The target was an endonuclease-reverse transcriptase from a nymphalid butterfly, possibly a single domain of it. Its site was a largely helical surface rich in aliphatic and aromatic side chains, and the binder was an antibody Fv.

Target: MAANKCYFGLLRYLRSKLLSRSIKLLLYKTLLRPILTYGSECWVLSKKDENSLLVFERKILRRIFGAVMENERWRTRYNHELYQMYDEPNVIKTIKIGRLRWAGHVLRMDEARVPKRLLEGRPEGRRSRGRPKLRWLDGVEQDIKILGVTSWRRKASNRSDWRALLDQAKAHPRL

Starting design: VH: EVKLVESGGGLVKPGGSLKLSCTASGITLSNYAMSWVRQIPEKRLEWVASIYGGDLTSYPDSVKGRFTISRDNVRNILYLQMSSLRSEDTALYYCARNPYLDYWGQGTLVTVSS VL: DIVMTQAAFSNPVTLGTSASISCRSTKSVLSIPGIKLFYWYLQKPGQSPQLLIYQAYNRASGVPDRFSSSGSGTDFTLRISRVEAEDVGVYYCAQLQILSVTFGGGTKLEIK

Co-folded model of the target and the binder:
Amino acid sequence: MAANKCYFGLLRYLRSKLLSRSIKLLLYKTLLRPILTYGSECWVLSKKDENSLLVFERKILRRIFGAVMENERWRTRYNHELYQMYDEPNVIKTIKIGRLRWAGHVLRMDEARVPKRLLEGRPEGRRSRGRPKLRWLDGVEQDIKILGVTSWRRKASNRSDWRALLDQAKAHPRL
Amino acid sequence: EVKLVESGGGLVKPGGSLKLSCTASGITLSNYAMSWVRQIPEKRLEWVASIYGGDLTSYPDSVKGRFTISRDNVRNILYLQMSSLRSEDTALYYCARNPYLDYWGQGTLVTVSS
Amino acid sequence: DIVMTQAAFSNPVTLGTSASISCRSTKSVLSIPGIKLFYWYLQKPGQSPQLLIYQAYNRASGVPDRFSSSGSGTDFTLRISRVEAEDVGVYYCAQLQILSVTFGGGTKLEIK
Repeated sequence: MAANKCYFGLLRYLRSKLLSRSIKLLLYKTLLRPILTYGSECWVLSKKDENSLLVFERKILRRIFGAVMENERWRTRYNHELYQMYDEPNVIKTIKIGRLRWAGHVLRMDEARVPKRLLEGRPEGRRSRGRPKLRWLDGVEQDIKILGVTSWRRKASNRSDWRALLDQAKAHPRL
Repeated sequence: EVKLVESGGGLVKPGGSLKLSCTASGITLSNYAMSWVRQIPEKRLEWVASIYGGDLTSYPDSVKGRFTISRDNVRNILYLQMSSLRSEDTALYYCARNPYLDYWGQGTLVTVSS
Repeated sequence: DIVMTQAAFSNPVTLGTSASISCRSTKSVLSIPGIKLFYWYLQKPGQSPQLLIYQAYNRASGVPDRFSSSGSGTDFTLRISRVEAEDVGVYYCAQLQILSVTFGGGTKLEIK
């Protein structure tokens, strides 16, 4: 029987009555979320990766916020209720905003070399049934298309214009 | 570019007190857990304090009750208040960004000597 | 209490050959699903520690692909293929708990 206590150590802190809801939330934001998203500005995200990260974040948030009493019965919170109480972008939007910020930085660098990790950040995998491997830049361009932004390379060269694009992304409902 | 700069080290007698500072630029300290790590002159690294969101703090037994980590989120400065200093506290003190410890300052030397 | 053990010295290596550095922990590394809270650091002479490997297996930004890390549970190994002169320094393993950090004693890599 393996002594697999690492995950339970995390659960112990989340279940603790000694830590307030606010402290648990700040622990998630300052420790756990940075762990989940470290280096993510260089990632190529598949839909499977996105779903896995969202499921994990919601699991943590449900443990922090707990169930709700409604009509004399306890129920789990719906996703929209979790994010209303959380009042921050979900983990995927957080990653996508970070990728956009970094894309602006990269485009302002000397163009002689794009860092190799942009090319190496794509998912591992064999060529599959007709789905091409994604590139990091494809994800950035897709996000920009969702935002409806034109001339994005020109906007990247101006820090003020790029900051406005990032603010638009933070407010965007579908990103 | 992230930059962490420690200061406030020096020579102090046993039983004395010292307050170290770590000035941060390129990151907002309140968004991250932060740590102090010391290096004894023979290359051993030892974690000595962390601060988390909500001013939750943690310390190893070797310094608990003597050291206090804190921060000023307006000035973006991390602190380590050390008291009841002992000769074994002599070390180079680094601040570092937790949980990754991916950014470290250059360190500030604390010497505890009679 | 968690103790992380490393040999104090690697065998001196010839430039261009491989080196391996081991780290053993008395307690299994904290795991959040898909993520192990285990890290490698390099401290070059006269410098602060720098992150080399994060979350057990991932190279930090700017780290060459000749560095790799493997292992699980209580045993981890850092491998350096084609050692270069710039790789000289002390390699520390670390385990990050929710409210604490534990370092290994460090392993010095020397060039023949």

Residues are numbered sequentially along each chain, not by an antibody convention. All structures and binding changes were computational predictions, not observations. Each round mutated the working design, the best obtained so far.

## Round 1

Light-chain S28T+V29Q+S61N changed two CDR-L1 residues without steady target contacts and a CDR-L2 serine that grazed target Arg117. Association was predicted to be disfavored relative to the working design. The variant had no reliable pose, and the sparse original contacts did not explain the loss.

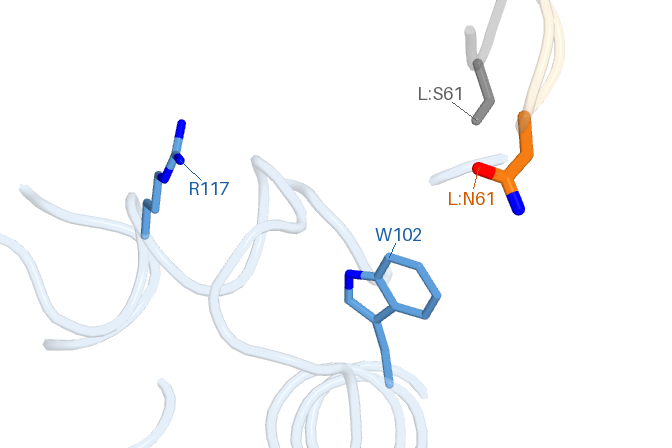
Light-chain S61N with target Trp102 and Arg117, showing the old side chain in gray, the new in orange and target residues in blue. Here and below, any dashes link polar atoms that lie close in one sampled model; only those that persist from model to model count as bonds in the text.

## Round 2

Light-chain L37W+S61I replaced a leucine resting on target Ile35 and the serine near target Arg117. Put simply, the pair made the modelled binder stick less tightly. Its placement was uncertain, but tryptophan may have been too bulky for the leucine's space.

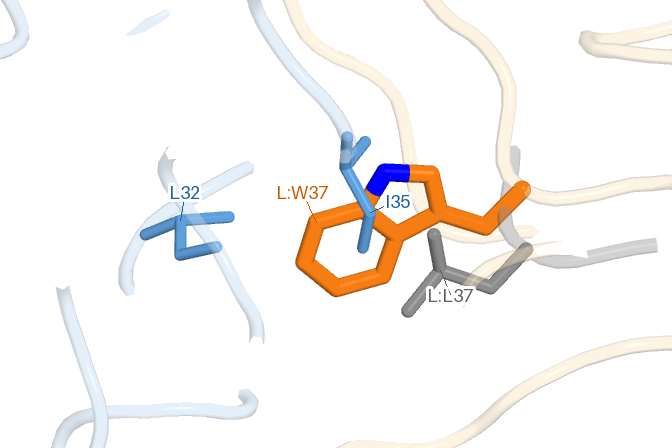
Light-chain L37W with target Leu32 and Ile35.

## Round 3

Heavy-chain G53R+P99R altered a glycine whose backbone hydrogen-bonded to target Thr30 and a proline lying against target Leu31, Pro34 and Ile35. Computed binding was weaker than the working design's. No dependable pose emerged, though long, charged arginines plausibly suited this close, nonpolar fit poorly.

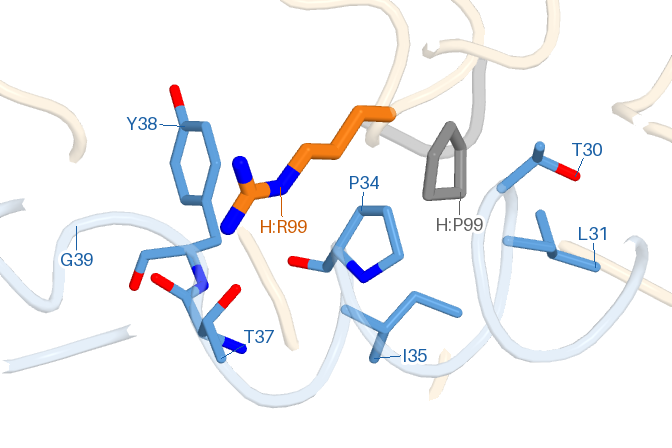
Heavy-chain P99R, laid onto the earlier pose, with target Leu31, Pro34 and Ile35.

## Round 4

Heavy-chain N31S+D102F accompanied light-chain L99W. The asparagine had brushed target Lys29 and Thr30, the aspartate had packed against and hydrogen-bonded to target Tyr38, and the leucine had met target Tyr13. With these installed, the binder was predicted to be inferior. The pose was unresolved, but phenylalanine could not reproduce the aspartate's hydrogen bond, a possible cost.

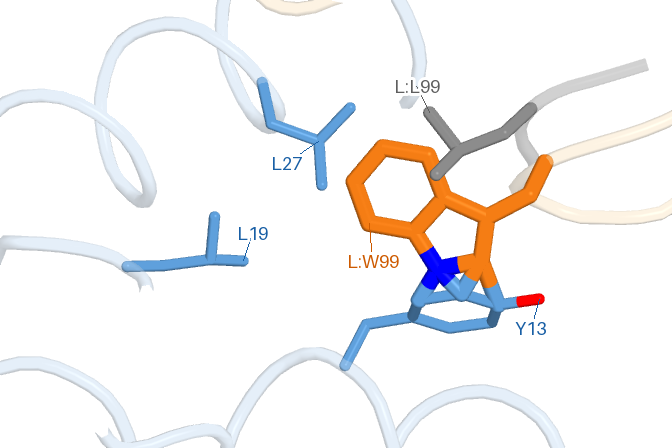
Light-chain L99W with target Tyr13, Leu19 and Leu27.

## Round 5

Heavy-chain R97K joined light-chain S28P+L30I. The arginine had only skimmed target Tyr38, and neither light-chain residue had a steady contact. The model disfavored association relative to the working design. It gave no trustworthy pose, and the contacts offered no explanation.

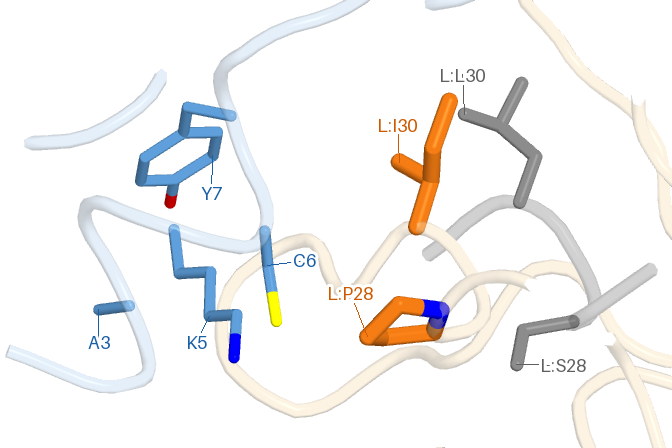
Light-chain L30I and S28P with target Ala3, Lys5, Cys6 and Tyr7.

## Round 6

Heavy-chain Y32N+L56I came with light-chain P33V. The tyrosine had rested on target Pro34, the leucine had grazed target Ile23, and the proline had lain against target Tyr7 and Phe56. The variant was expected to stick less tightly. Without a settled pose, the loss could not be traced to any one mutation.

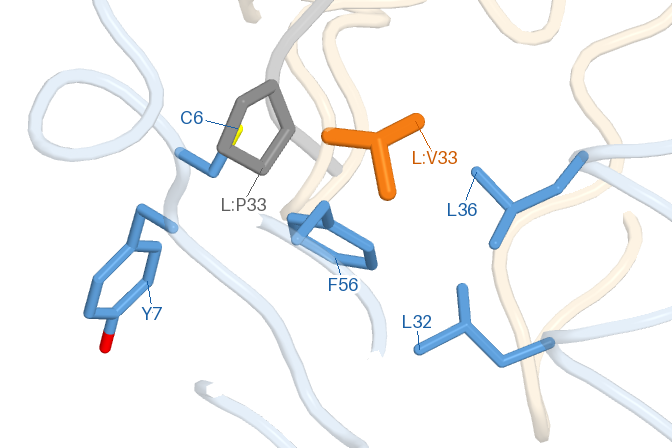
Light-chain P33V with target Tyr7, Leu36 and Phe56.

## Round 7

Heavy-chain Y32R and light-chain S61H replaced the tyrosine on target Pro34 and the serine near target Arg117. Predicted binding was about on par with the working design, which remained the starting sequence. Neither new residue held a steady contact, suggesting that the original contacts contributed little.

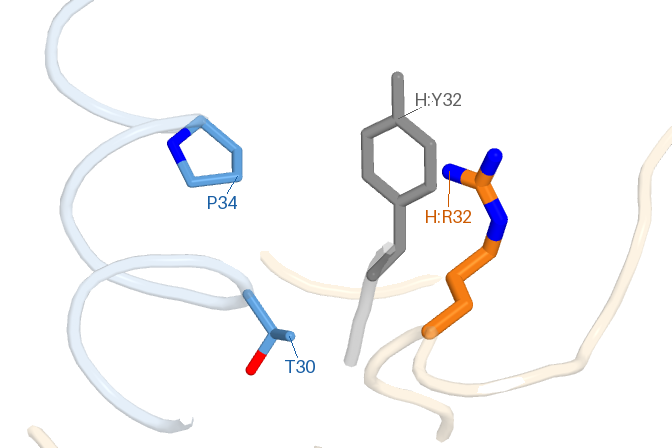
Heavy-chain Y32R with target Thr30 and Pro34.

## Round 8

Heavy-chain S30T+Y52L+P99E changed a serine bordering target Thr30, a tyrosine covering target Leu27 and Leu31, and the proline on target Leu31, Pro34 and Ile35. The result was an inferior predicted binder. Its pose was uncertain; losing the ring or placing a carboxylate against nonpolar residues could each have hurt.

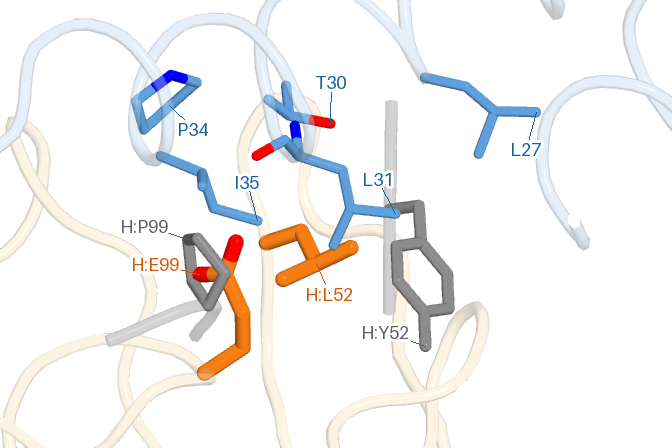
Heavy-chain P99E and Y52L with target Leu27, Leu31, Pro34 and Ile35.

## Round 9

Heavy-chain P99V and light-chain L99W replaced that same proline and the leucine on target Tyr13. Association was computed to be favored, and this became the working design.

The pose shifted. Valine packed against target Leu31, tryptophan spanned target Tyr13 and Leu27, and light-chain Ile98 left target Tyr13 and Leu31. Unlike arginine or glutamate, valine kept heavy-chain position 99 compact and nonpolar, which probably suited the patch, although neither mutation was tested alone.

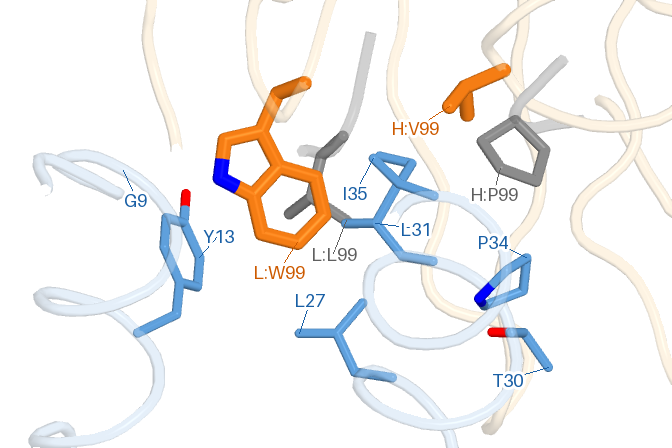
Light-chain L99W and heavy-chain P99V with target Tyr13, Leu27 and Leu31.

## Round 10

Light-chain L37F+Y54M altered the leucine on target Ile35 and a framework tyrosine against target Tyr38. The pair made the modelled binder stick far less tightly and was dropped. No reliable pose remained. Crowding by phenylalanine and loss of aromatic packing were both plausible causes.

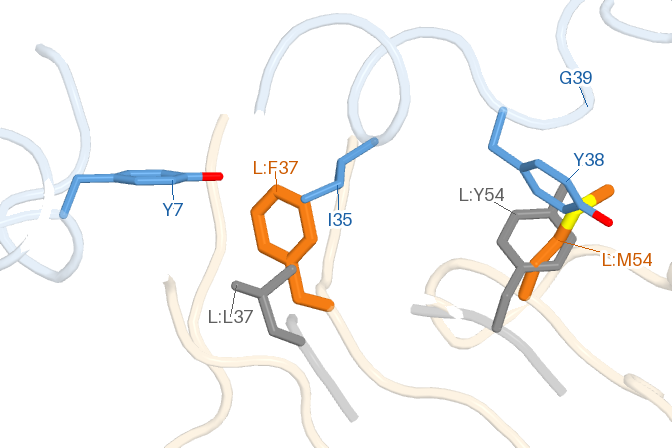
Light-chain Y54M and L37F with target Ile35 and Tyr38.

## Round 11

Heavy-chain Y52E+G53E accompanied light-chain I98F. The tyrosine had covered target Leu27 and Leu31, the glycine had hydrogen-bonded to target Thr30, and the isoleucine now sat against target Gly9. Predicted binding was far weaker than the working design's. The variant could not be placed with confidence, but adjacent carboxylates seemed a poor match for a leucine-rich surface.

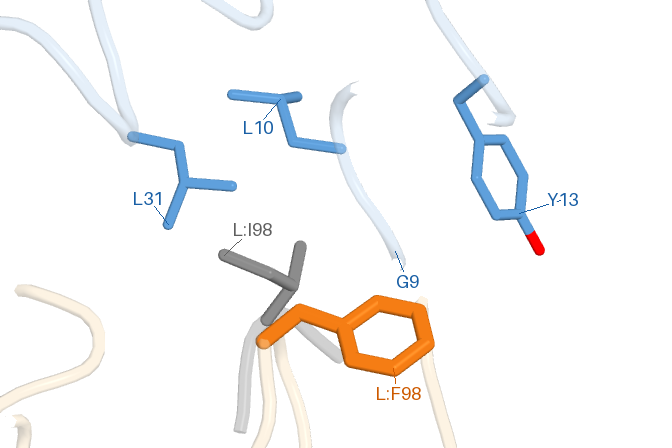
Light-chain I98F, laid onto the earlier pose, with target Gly9, Leu10, Tyr13 and Leu31.

## Round 12

Heavy-chain L56I changed a CDR-H2 leucine that now packed against target Leu19, Ile23 and Leu27. With it installed, the binder was predicted to be superior, and it became the working design.

Isoleucine kept the same partners, so the contacts did not explain the gain; its branching may have fitted them better. The mutation had also appeared in round 6, showing how different companions and an earlier background could obscure a useful change.

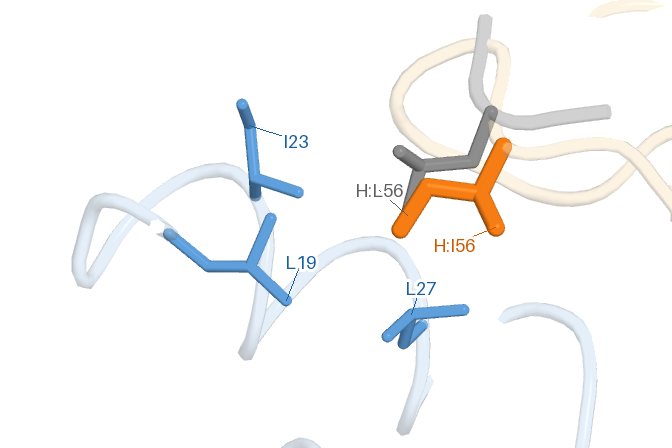
Heavy-chain L56I with target Leu19, Ile23 and Leu27.

## Round 13

Light-chain L30V+I35K+W99L changed a leucine now on target Lys5 and Cys6, an isoleucine on target Ile35 and Leu36, and the tryptophan, by then against target Leu10, Tyr13, Leu27 and Leu31. The model favored association over the working design, and all three were carried forward.

Valine retained target Cys6, lysine lay against target Leu36 and Trp43, and the restored leucine met target Gly9 and Tyr13. Heavy-chain Ile56 gained target Tyr13, while light-chain Ile32 gained target Ile35 as light-chain Leu37 lost it. The benefit may have come from this collective repacking, and the tryptophan was evidently dispensable.

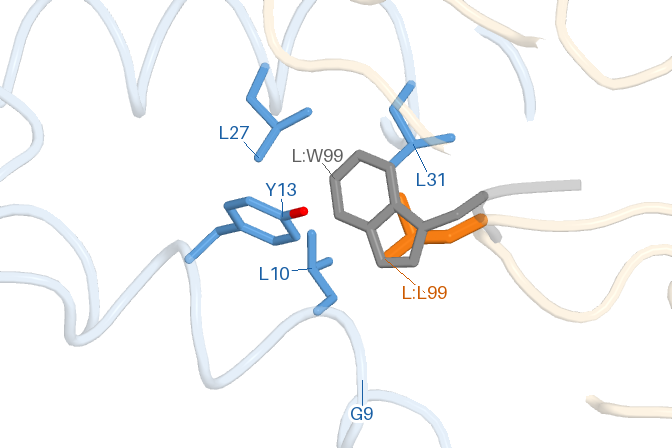
Light-chain W99L with target Gly9, Tyr13, Leu27 and Leu31.

## Round 14

Heavy-chain Y100I joined light-chain S31E+P33V. The tyrosine had covered target Pro34, Ile35 and Tyr38, the serine had brushed target Cys6, and the proline had touched target Phe56. Together they made the modelled binder stick more tightly and entered the working design.

Isoleucine kept only target Tyr38, and glutamate merely grazed target Ala3. Valine nestled among target Leu36, Ser52, Leu53 and Phe56, while light-chain Leu37 regained target Ile35. The valine's broader packing was a plausible reason, though unproven, and P33V had also been part of round 6's loss.

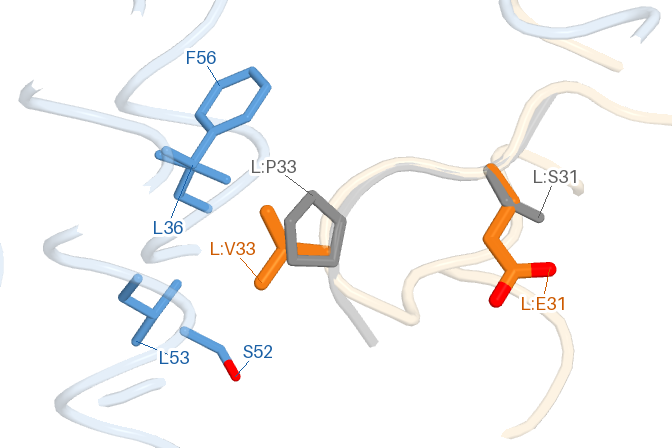
Light-chain P33V and S31E with target Leu36, Ser52, Leu53 and Phe56.

## Round 15

Heavy-chain G54D+I100L came with light-chain Y54I. The glycine had skirted target Ile23 and Leu26, and the isoleucine and tyrosine had both packed against target Tyr38. Computed binding was far weaker, so the working design stood.

Both new aliphatic residues still reached target Tyr38, and aspartate grazed target Leu26. However, heavy-chain Gly53 lost its hydrogen bond to target Thr30, and light-chain Ile98 lost target Leu31. Aspartate may have distorted CDR-H2, or the missing aromatic ring may have mattered, as suspected in round 10.

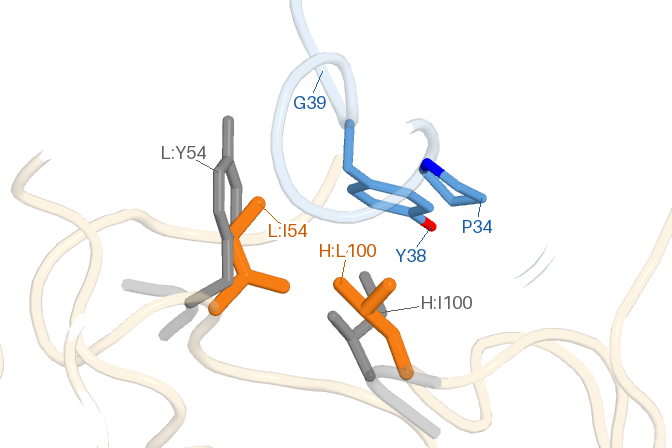
Heavy-chain I100L and light-chain Y54I with target Pro34, Tyr38 and Gly39.

## Round 16

Heavy-chain I100F and light-chain K35M+L37M replaced residues on target Tyr38, Leu36 and Ile35, respectively. The binder was predicted to be roughly equivalent, and the mutations were not kept.

Phenylalanine added target Pro34 and Ile35, light-chain Met35 added target Trp43, and light-chain Met37 retained target Ile35. Meanwhile, heavy-chain Ile56 lost target Leu27 and light-chain Val33 lost target Leu36, perhaps cancelling the gains.

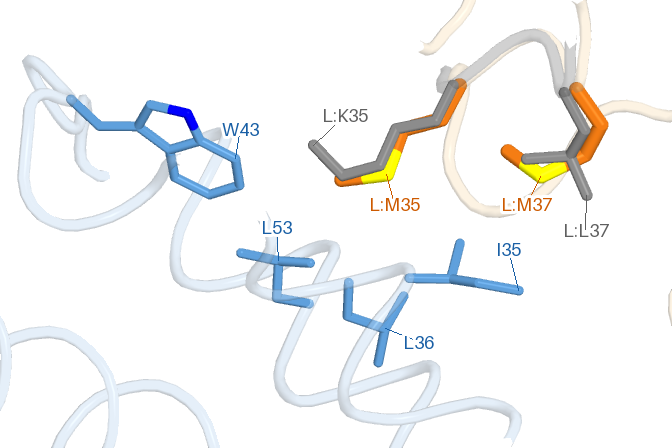
Light-chain K35M and L37M with target Ile35, Leu36, Trp43 and Leu53.

## The resulting design

The best design came from round 14 and carried heavy-chain L56I+P99V+Y100I and light-chain L30V+S31E+P33V+I35K. It had a confidently modelled interface and far better predicted binding than the start.

Final design: VH: EVKLVESGGGLVKPGGSLKLSCTASGITLSNYAMSWVRQIPEKRLEWVASIYGGDITSYPDSVKGRFTISRDNVRNILYLQMSSLRSEDTALYYCARNVILDYWGQGTLVTVSS VL: DIVMTQAAFSNPVTLGTSASISCRSTKSVVEIVGKKLFYWYLQKPGQSPQLLIYQAYNRASGVPDRFSSSGSGTDFTLRISRVEAEDVGVYYCAQLQILSVTFGGGTKLEIK

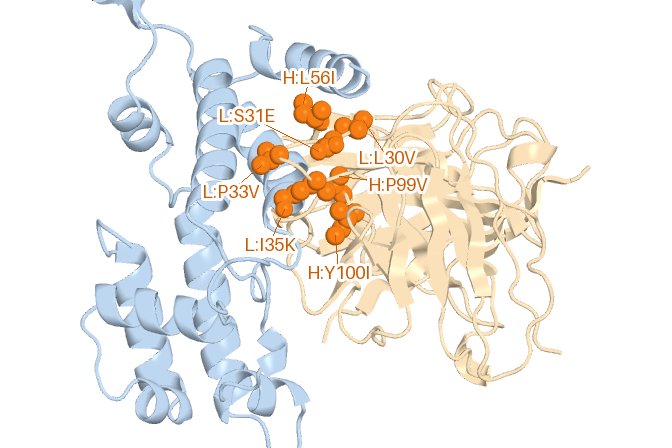
The final complex, with the target pale blue, the binder pale orange and side chains differing from the start as orange spheres.

The predictions favored compact, branched hydrophobic side chains across this site. Heavy-chain Ile56 covered target Tyr13, Leu19, Ile23 and Leu27, and heavy-chain Val99 met target Leu31 and Ile35. Light-chain Val33 sat by target Leu36, Leu53 and Phe56, light-chain Ile32, Leu37 and Leu96 surrounded target Ile35, and light-chain Ile98 and Leu99 covered target Leu10, Tyr13 and Leu31. Heavy-chain position 100 tolerated isoleucine or phenylalanine, and light-chain position 35 lysine or methionine.

The favored designs also kept heavy-chain Tyr52 on target Leu27 and Leu31, and light-chain Tyr54 on target Tyr38. Hydrogen bonds ran from the heavy-chain Gly53 backbone to target Thr30, from heavy-chain Asp102 to target Tyr38, and from light-chain Gln55 to the backbone of target Ile35.

Although these mutations were tested only in combinations, the predictions argued against charges at heavy-chain positions 52 to 54 and 99, aromatic bulk at light-chain position 37, and replacing heavy-chain Tyr52, heavy-chain Asp102 or light-chain Tyr54.